Client: The target is the HTH domain-containing protein from Halovenus: MSEHGRETTYGLEDVTAVFEAREDYAEPLTATEVADELGCSRRTALNKLHDLESETDLTSKTVGARSRVWWIPVHV

The starting nanobody, numbered sequentially, is: QVQLVESGGGSVQAGGSLRLSCAASGSISSFKVLAWFRQAPGKGREGVAVILGRAYYADAVKGRFTISQDNAKNTLYLQMNSLKPEDTAMYYCAANPSLKDLVNYSNDDNVEYWGQGTQVTVSS

Modelled complex:
């Protein structure tokens, strides 16, 4: 029974939709790119990406000296 | 509920080709994941190919197998070229409506809908 609570718009399905827009679930994305697709601040996207990384197999790594990217690994 | 029915299996000699089809009773465009799995005698069911935005393949079949879908015909395909005896297995069509526990299709733990299977036998 739903109340006036916020709809949780940044769960796994919202993240997969961001990657789907890039036509590859495993395409690495930065927090800025995710923020642009979600329509939120970079800080909000970063917090969600960290939360999902701790709760799911969403994965990240540092690339070059300055960037962190996230992706949804697909194992077959 | 959704029903998946495979066809196109058979016996071929090594080096041959087969094309598997999977007809769905519901719209396949509504599934986030479409896949083929296989089960060789005495083994667990293992992933072969998955469409999830794009196609992904098990290492053992890369470059030889191609997964595709035709949404107008509501059908998932697996084109299998350069077949080897180790490809001998029962092949299953699989579908999930959503990504629940991330996209690990190396085994059958995360699959909601299965077909009944079609046998592929590759002889040397």
């Amino acid at each position: 029974m739903s109340e006036h609570g916020r709809e949780t718009t940044y769960g796994l399905e919202d993240v997969t939709a961001v990657f789907e827009a890039r036509e590859d679930y495993a395409e690495p994305l930065t927090a800025t790119e995710v923020a642009d697709e979600l329509g939120c601040s970079r800080r909000t996207a970063l917090n969600k990406l960290h939360d999902l990384e701790s709760e799911t197999d969403l994965t990240s790594k540092t690339v070059g000296a300055r960037s962190r990217v996230w992706w949804i690994p697909v194992h077959v | 509920q959704v029903q998946l029915v495979e066809s196109g299996g058979g016996s071929v000699q090594a080096g041959g080709s087969l094309r598997l089809s999977c007809a769905a009773s519901g719209s396949i465009s509504s599934f986030k994941v479409l896949a083929w799995f296989r089960q060789a005698p005495g083994k667990g069911r293992e992933g072969v190919a998955v469409i999830l935005g794009r196609a992904y393949y098990a290492d053992a079949v890369k470059g030889r197998f191609t997964i595709s879908q035709d949404n107008a015909k509501n059908t998932l395909y697996l084109q299998m070229n350069s077949l080897k005896p180790e490809d001998t297995a029962m092949y299953y069509c699989a579908a999930n409506p959503s990504l629940k526990d991330l996209v690990n299709y190396s085994n059958d733990d995360n699959v909601e809908y299965w077909g009944q299977g079609t046998q592929v036998t590759v002889s040397s």

Consultant: All structures and outcomes here are model predictions, with nothing measured at the bench.

Client: What does Asp101Leu + Val103Phe do in the binder's CDR3?

Consultant: It outperforms the start in silico and becomes the working design. Asp101 had no stable contact, whereas Leu101 rests against the target's Thr56 and Ile72 and forms a backbone hydrogen bond with its Asp57. Val103 only grazed target Pro73, but Phe103 lies against Ile72. Contacts elsewhere shift both ways. Covering this partly nonpolar patch with hydrophobic side chains probably helps, though the mutations share the credit.

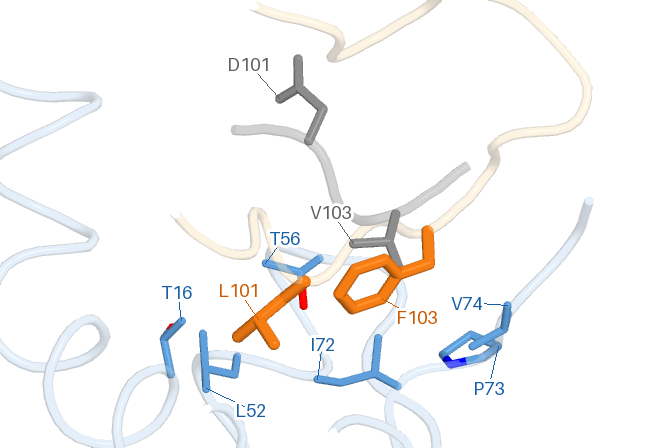
Asp101Leu + Val103Phe near target Thr56, Ile72 and Pro73, with old side chains gray, new ones orange and target residues blue. Dashes in these pictures mark polar contacts in a single prediction; the text goes by what most predictions agree on, which may be fewer bonds.

Client: How does Ser98Asn + Asp108Asn fare in the same loop?

Consultant: This step underperforms the working design in silico and is dropped. Position 98 just brushes target Glu20 with either side chain, and 108 has no steady contact before or after, so the contacts leave the decline unexplained.

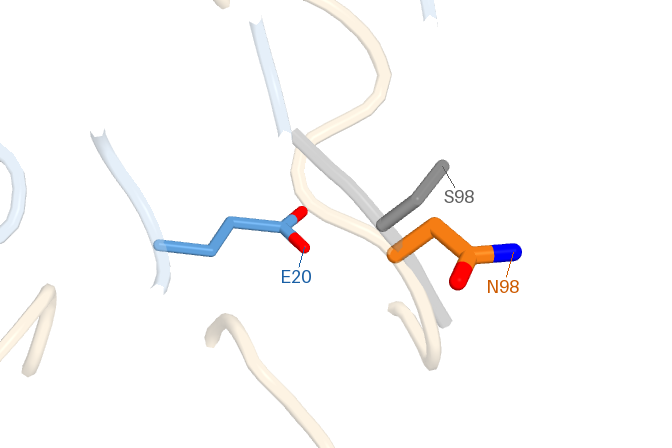
Ser98Asn beside target Glu20.

Client: And Gly53Asn in CDR2 + Leu99Phe in CDR3?

Consultant: The pair underperforms in silico, so neither stays. Asn53 adds hydrogen bonds to the backbone of target Arg22 and Glu23, where glycine made little contact. However, Phe99 loses leucine's packing against target Thr16 and Phe19 and its backbone hydrogen bond to Glu20. The binder's Leu52 also loses a backbone bond with target Tyr25. These losses may outweigh the new bonds.

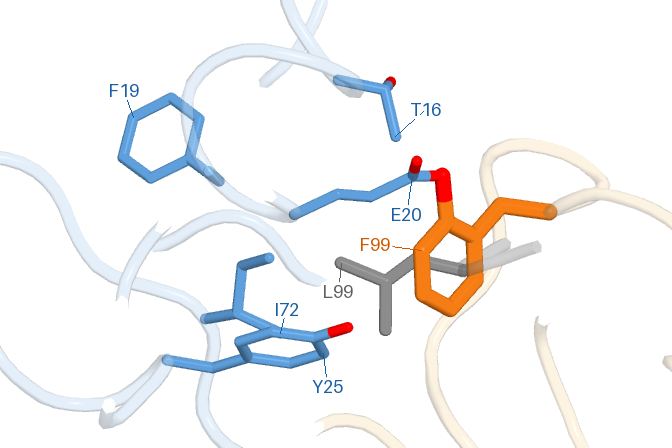
Leu99Phe among target Thr16, Phe19, Glu20 and Tyr25.

Client: What about Ser98Asp + Asn104Leu?

Consultant: In silico it underperforms badly and is discarded. The original residues only skim target Glu20 and His75, respectively, and the variant has no reliable predicted placement. Aspartate might repel Glu20, but that is conjecture.

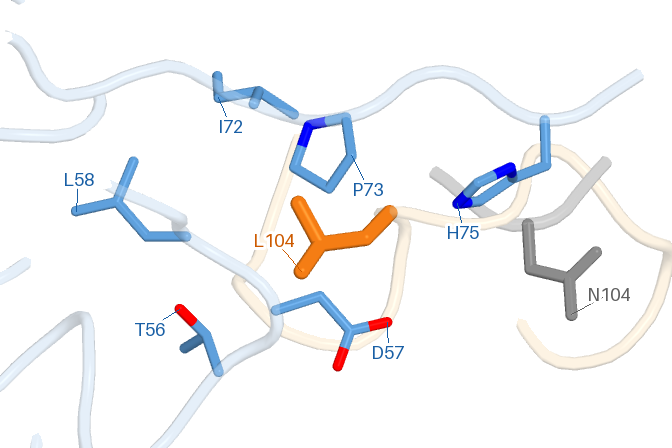
Asn104Leu overlaid on the earlier design's pose, near target Asp57, Pro73 and His75.

Client: What happens with Tyr105Leu + Ser106Arg in CDR3?

Consultant: The working design stays, since this variant underperforms it in silico. Both positions keep their backbone hydrogen bonds with target His75. Both also gain packing against target Val76, and Arg106 against His75. The contacts don't account for the result, and show that touching more of the target need not help.

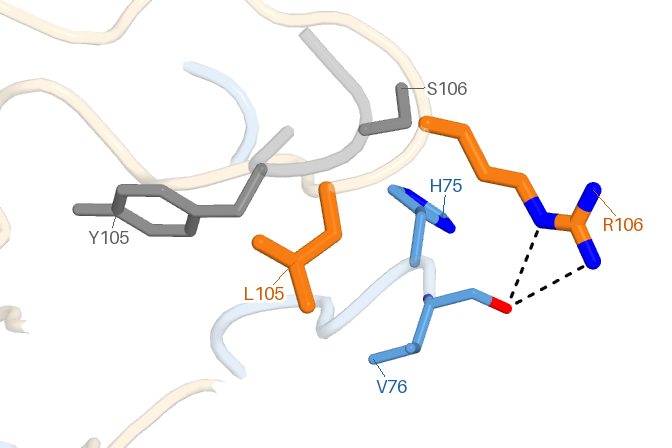
Tyr105Leu + Ser106Arg alongside target His75 and Val76.

Client: How about Ala58Tyr in CDR2 + Phe103Val?

Consultant: That underperforms by a wide margin in silico and is set aside. Binder Ala58 sat against target Val76, and Phe103 against Ile72; the variant cannot be placed with confidence. Tyrosine may crowd a spot suited to alanine, while returning to valine probably gives up the ring's reach.

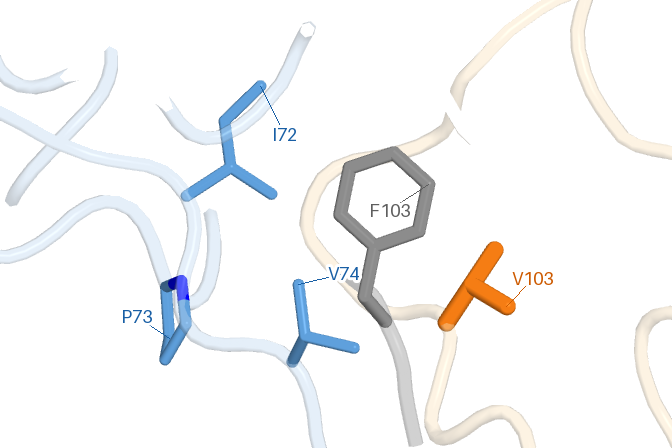
Phe103Val superimposed on the earlier design's pose, near target Ile72, Pro73 and Val74.

Client: What comes of Tyr56Phe in CDR2 + Leu101Ile?

Consultant: Heavy underperformance in silico, so both are rejected. Tyr56 hydrogen-bonded to target Asp24 and leaned on Val74, while Leu101 covered target Thr56 and Ile72. No trustworthy pose emerges afterward. Phenylalanine lacks the hydroxyl that probably makes that bond, and isoleucine branches closer to the backbone, so either seemingly conservative swap could matter.

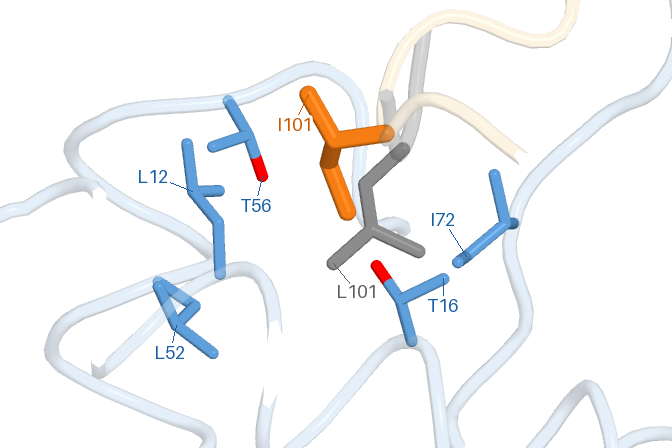
Leu101Ile near target Thr16, Leu52, Thr56 and Ile72.

Client: And Tyr105Phe + Ser106Asp?

Consultant: This step strongly underperforms in silico and isn't kept. Both original residues bonded to target His75 through the backbone, and the variant's placement is uncertain. Such bonds need no particular side chain, so perhaps the mutations disturb the loop shape that presents them.

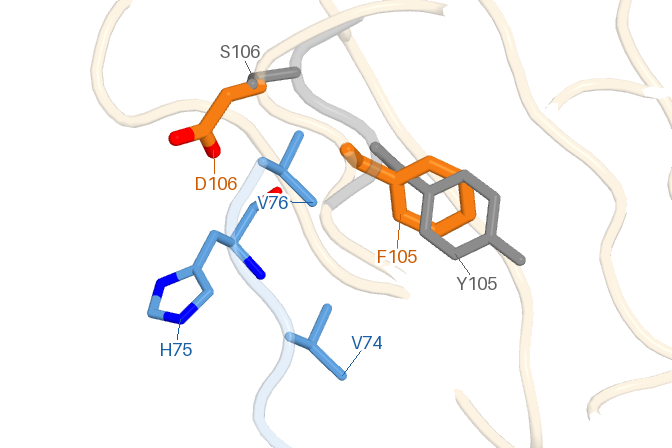
Tyr105Phe + Ser106Asp by target Val74, His75 and Val76.

Client: What does Lys32Leu in CDR1 + Leu99Tyr give?

Consultant: A variant that underperforms severely in silico and goes no further. Lys32 lay against target Glu20 and Tyr25, and Leu99 nestled among those two, Thr16 and Phe19. The new complex is too uncertain to read. Leucine removes a positive charge beside an acidic residue, and tyrosine may, like phenylalanine earlier, fit poorly at 99.

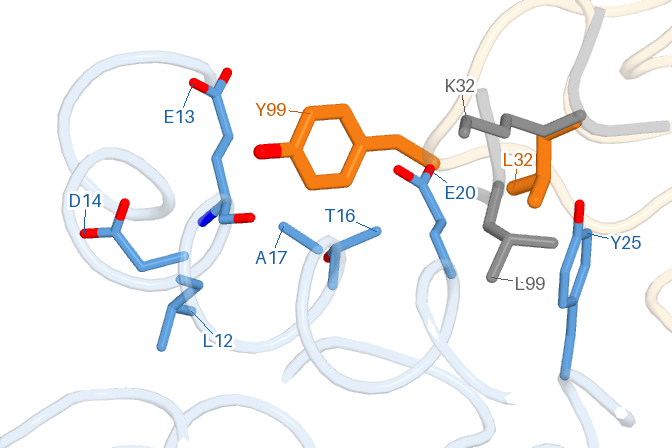
Lys32Leu + Leu99Tyr laid over the earlier design's pose, near target Thr16, Glu20 and Tyr25.

Client: How does Tyr57Pro in CDR2 + Phe103Tyr compare?

Consultant: It underperforms in silico, leaving the working design unchanged. Binder position 57 only grazes target Val76 either way. Tyr103 trades phenylalanine's packing on target Ile72 for glancing contacts with Asp57, Ile72, Pro73 and His75. The hydroxyl may unseat the ring, though proline could also strain CDR2.

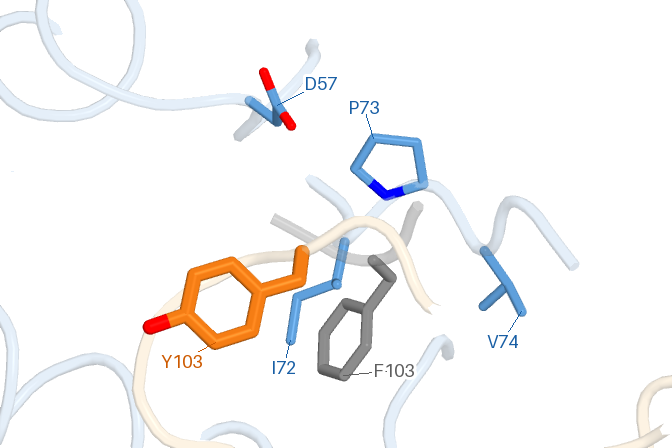
Phe103Tyr near target Asp57, Ile72, Pro73 and Val74.

Client: What about Phe103Leu + Tyr105Asn?

Consultant: These are dropped, as together they greatly underperform in silico. Phe103 touched target Ile72 and Tyr105 bonded with the His75 backbone, but the variant yields no dependable pose. Losing both rings may leave CDR3 less well supported.

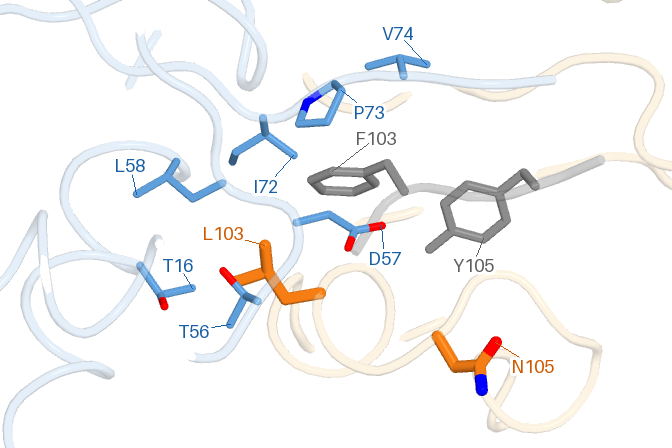
Phe103Leu + Tyr105Asn overlaid on the earlier design's pose, near target Asp57, Ile72 and Val74.

Client: And Val50Met in CDR2 + Leu101Gly?

Consultant: Here the variant underperforms sharply in silico and is abandoned, with no credible placement. Val50 made only slight contact with target Val76. Glycine removes the side chain that covered target Thr56 and Ile72 and makes the loop more flexible, so it is the likelier cause, though not tested alone.

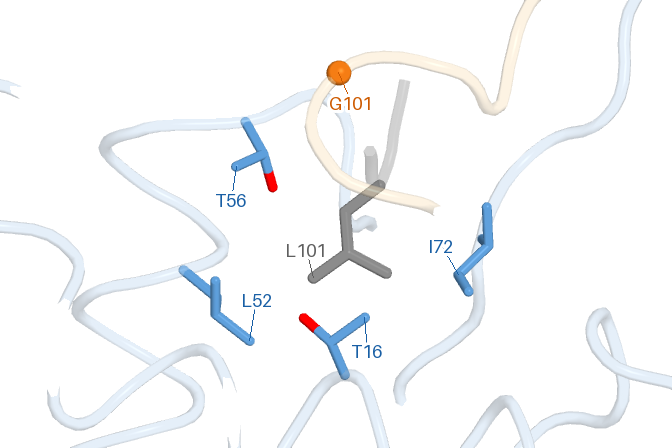
Leu101Gly on the earlier design's pose, facing target Thr16, Leu52, Thr56 and Ile72.

Client: What is predicted for Gly53Asn + Ser98Arg?

Consultant: It underperforms drastically in silico, and neither mutation is retained. Gly53 lightly touched target Glu23 and Tyr25, and Ser98 brushed Glu20. Arginine might seem a natural partner for that glutamate, yet no convincing pose forms. Either position may have little room for a larger residue.

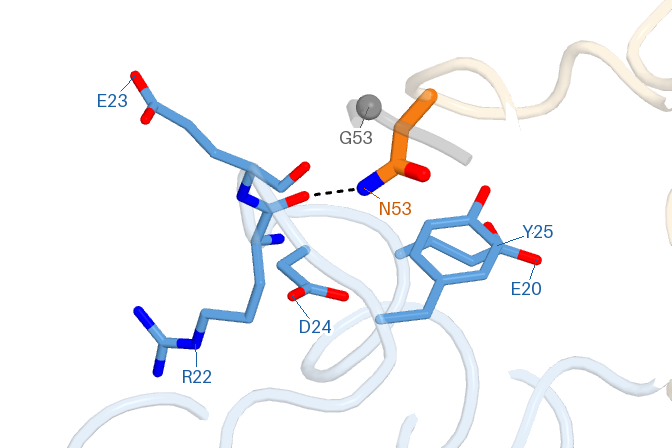
Gly53Asn near target Arg22, Glu23, Asp24 and Tyr25.

Client: How does Ser98Pro + Asn104Arg do?

Consultant: In silico it underperforms by a long way and is left behind. The old contacts with target Glu20 and His75 were marginal, and new ones cannot be assigned reliably. Contacts explain little here; these residues may instead help shape CDR3.

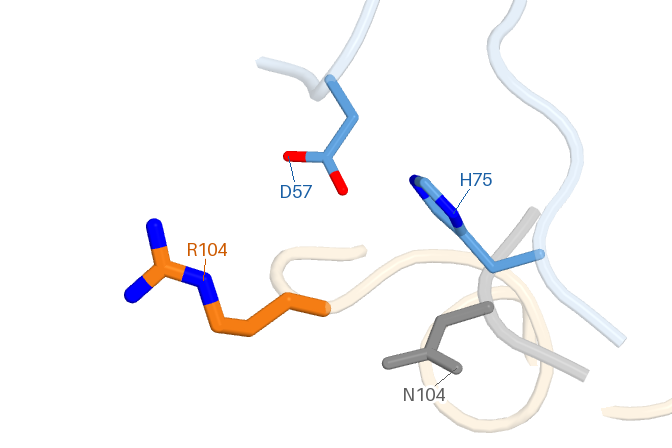
Asn104Arg superimposed on the earlier design's pose, near target Asp57 and His75.

Client: What does Leu102Pro + Glu112Asp do in CDR3?

Consultant: It outperforms by a wide margin in silico and becomes the working design. Pro102 rests on target Asp57 as leucine did, and 112 has no steady contact in either form. The gains are two backbone hydrogen bonds, from binder Lys32 to target Tyr25 and from binder Phe103 to target Asp57. Proline restricts the backbone and may hold the loop in a favorable shape, but Asp112 could contribute too.

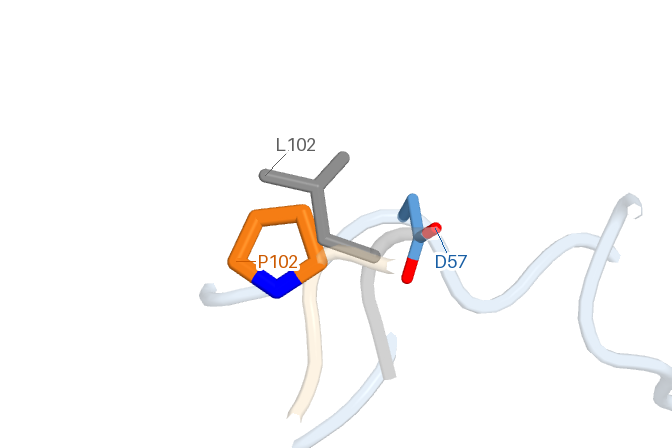
Leu102Pro against target Asp57.

Client: And Lys32Gln + Asn104Ala?

Consultant: That underperforms the new working design heavily in silico and is rejected. Lys32 lay against target Glu20 and Tyr25, with a backbone bond to the latter, while Asn104 skimmed His75. The variant has no well-defined pose. As with leucine at 32, losing the charge may matter, though again a second mutation clouds the cause.

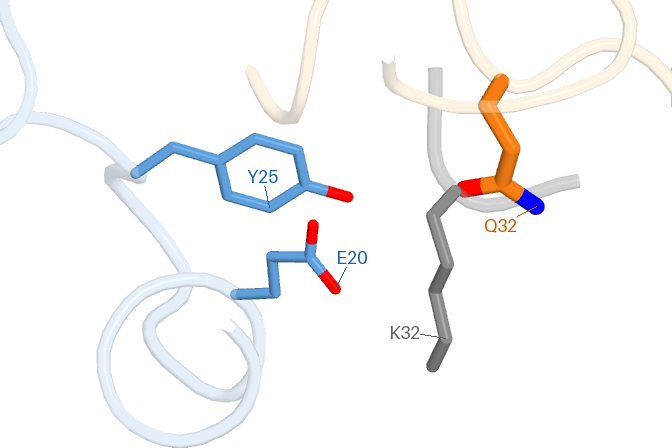
Lys32Gln beside target Glu20 and Tyr25.

Client: Which design is best overall?

Consultant: The one carrying Asp101Leu + Leu102Pro + Val103Phe + Glu112Asp, which far outperforms the start in silico and has a confidently predicted interface: QVQLVESGGGSVQAGGSLRLSCAASGSISSFKVLAWFRQAPGKGREGVAVILGRAYYADAVKGRFTISQDNAKNTLYLQMNSLKPEDTAMYYCAANPSLKLPFNYSNDDNVDYWGQGTQVTVSS

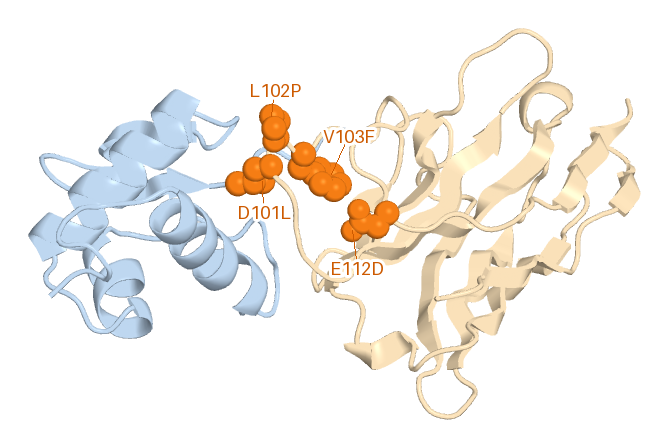
The whole final complex, with the target pale blue, the binder pale orange and side chains that differ from the start as orange spheres.

Client: So what does this target want from a binder?

Consultant: The predictions favor a hydrophobic, probably well-braced CDR3. In the best design, binder Leu99 covers target Thr16, Glu20 and Tyr25, and Leu101 covers target Thr16, Leu52, Thr56 and Ile72. Pro102 sits on target Asp57, while Phe103 bonds to that residue through the backbone and now rests on Val74. Binder Tyr105 pairs backbones with target His75.

At the target's acidic stretch, they favor a long, positive Lys32 beside Glu20, and Arg54 and the hydrogen-bonding Tyr56 at Asp24. Binder Leu52 lies against target Tyr25 and Val74, and the small Ala58 against Val76.

They disfavor aromatics at binder position 99, neutral residues at 32, and the replacements tried for Leu101 and Phe103. Variants altering Gly53, Ser98, Asn104, Tyr105 or Ser106 also underperform in silico, even where contacts are added. Since mutations always come in pairs, these preferences for single positions remain inferences.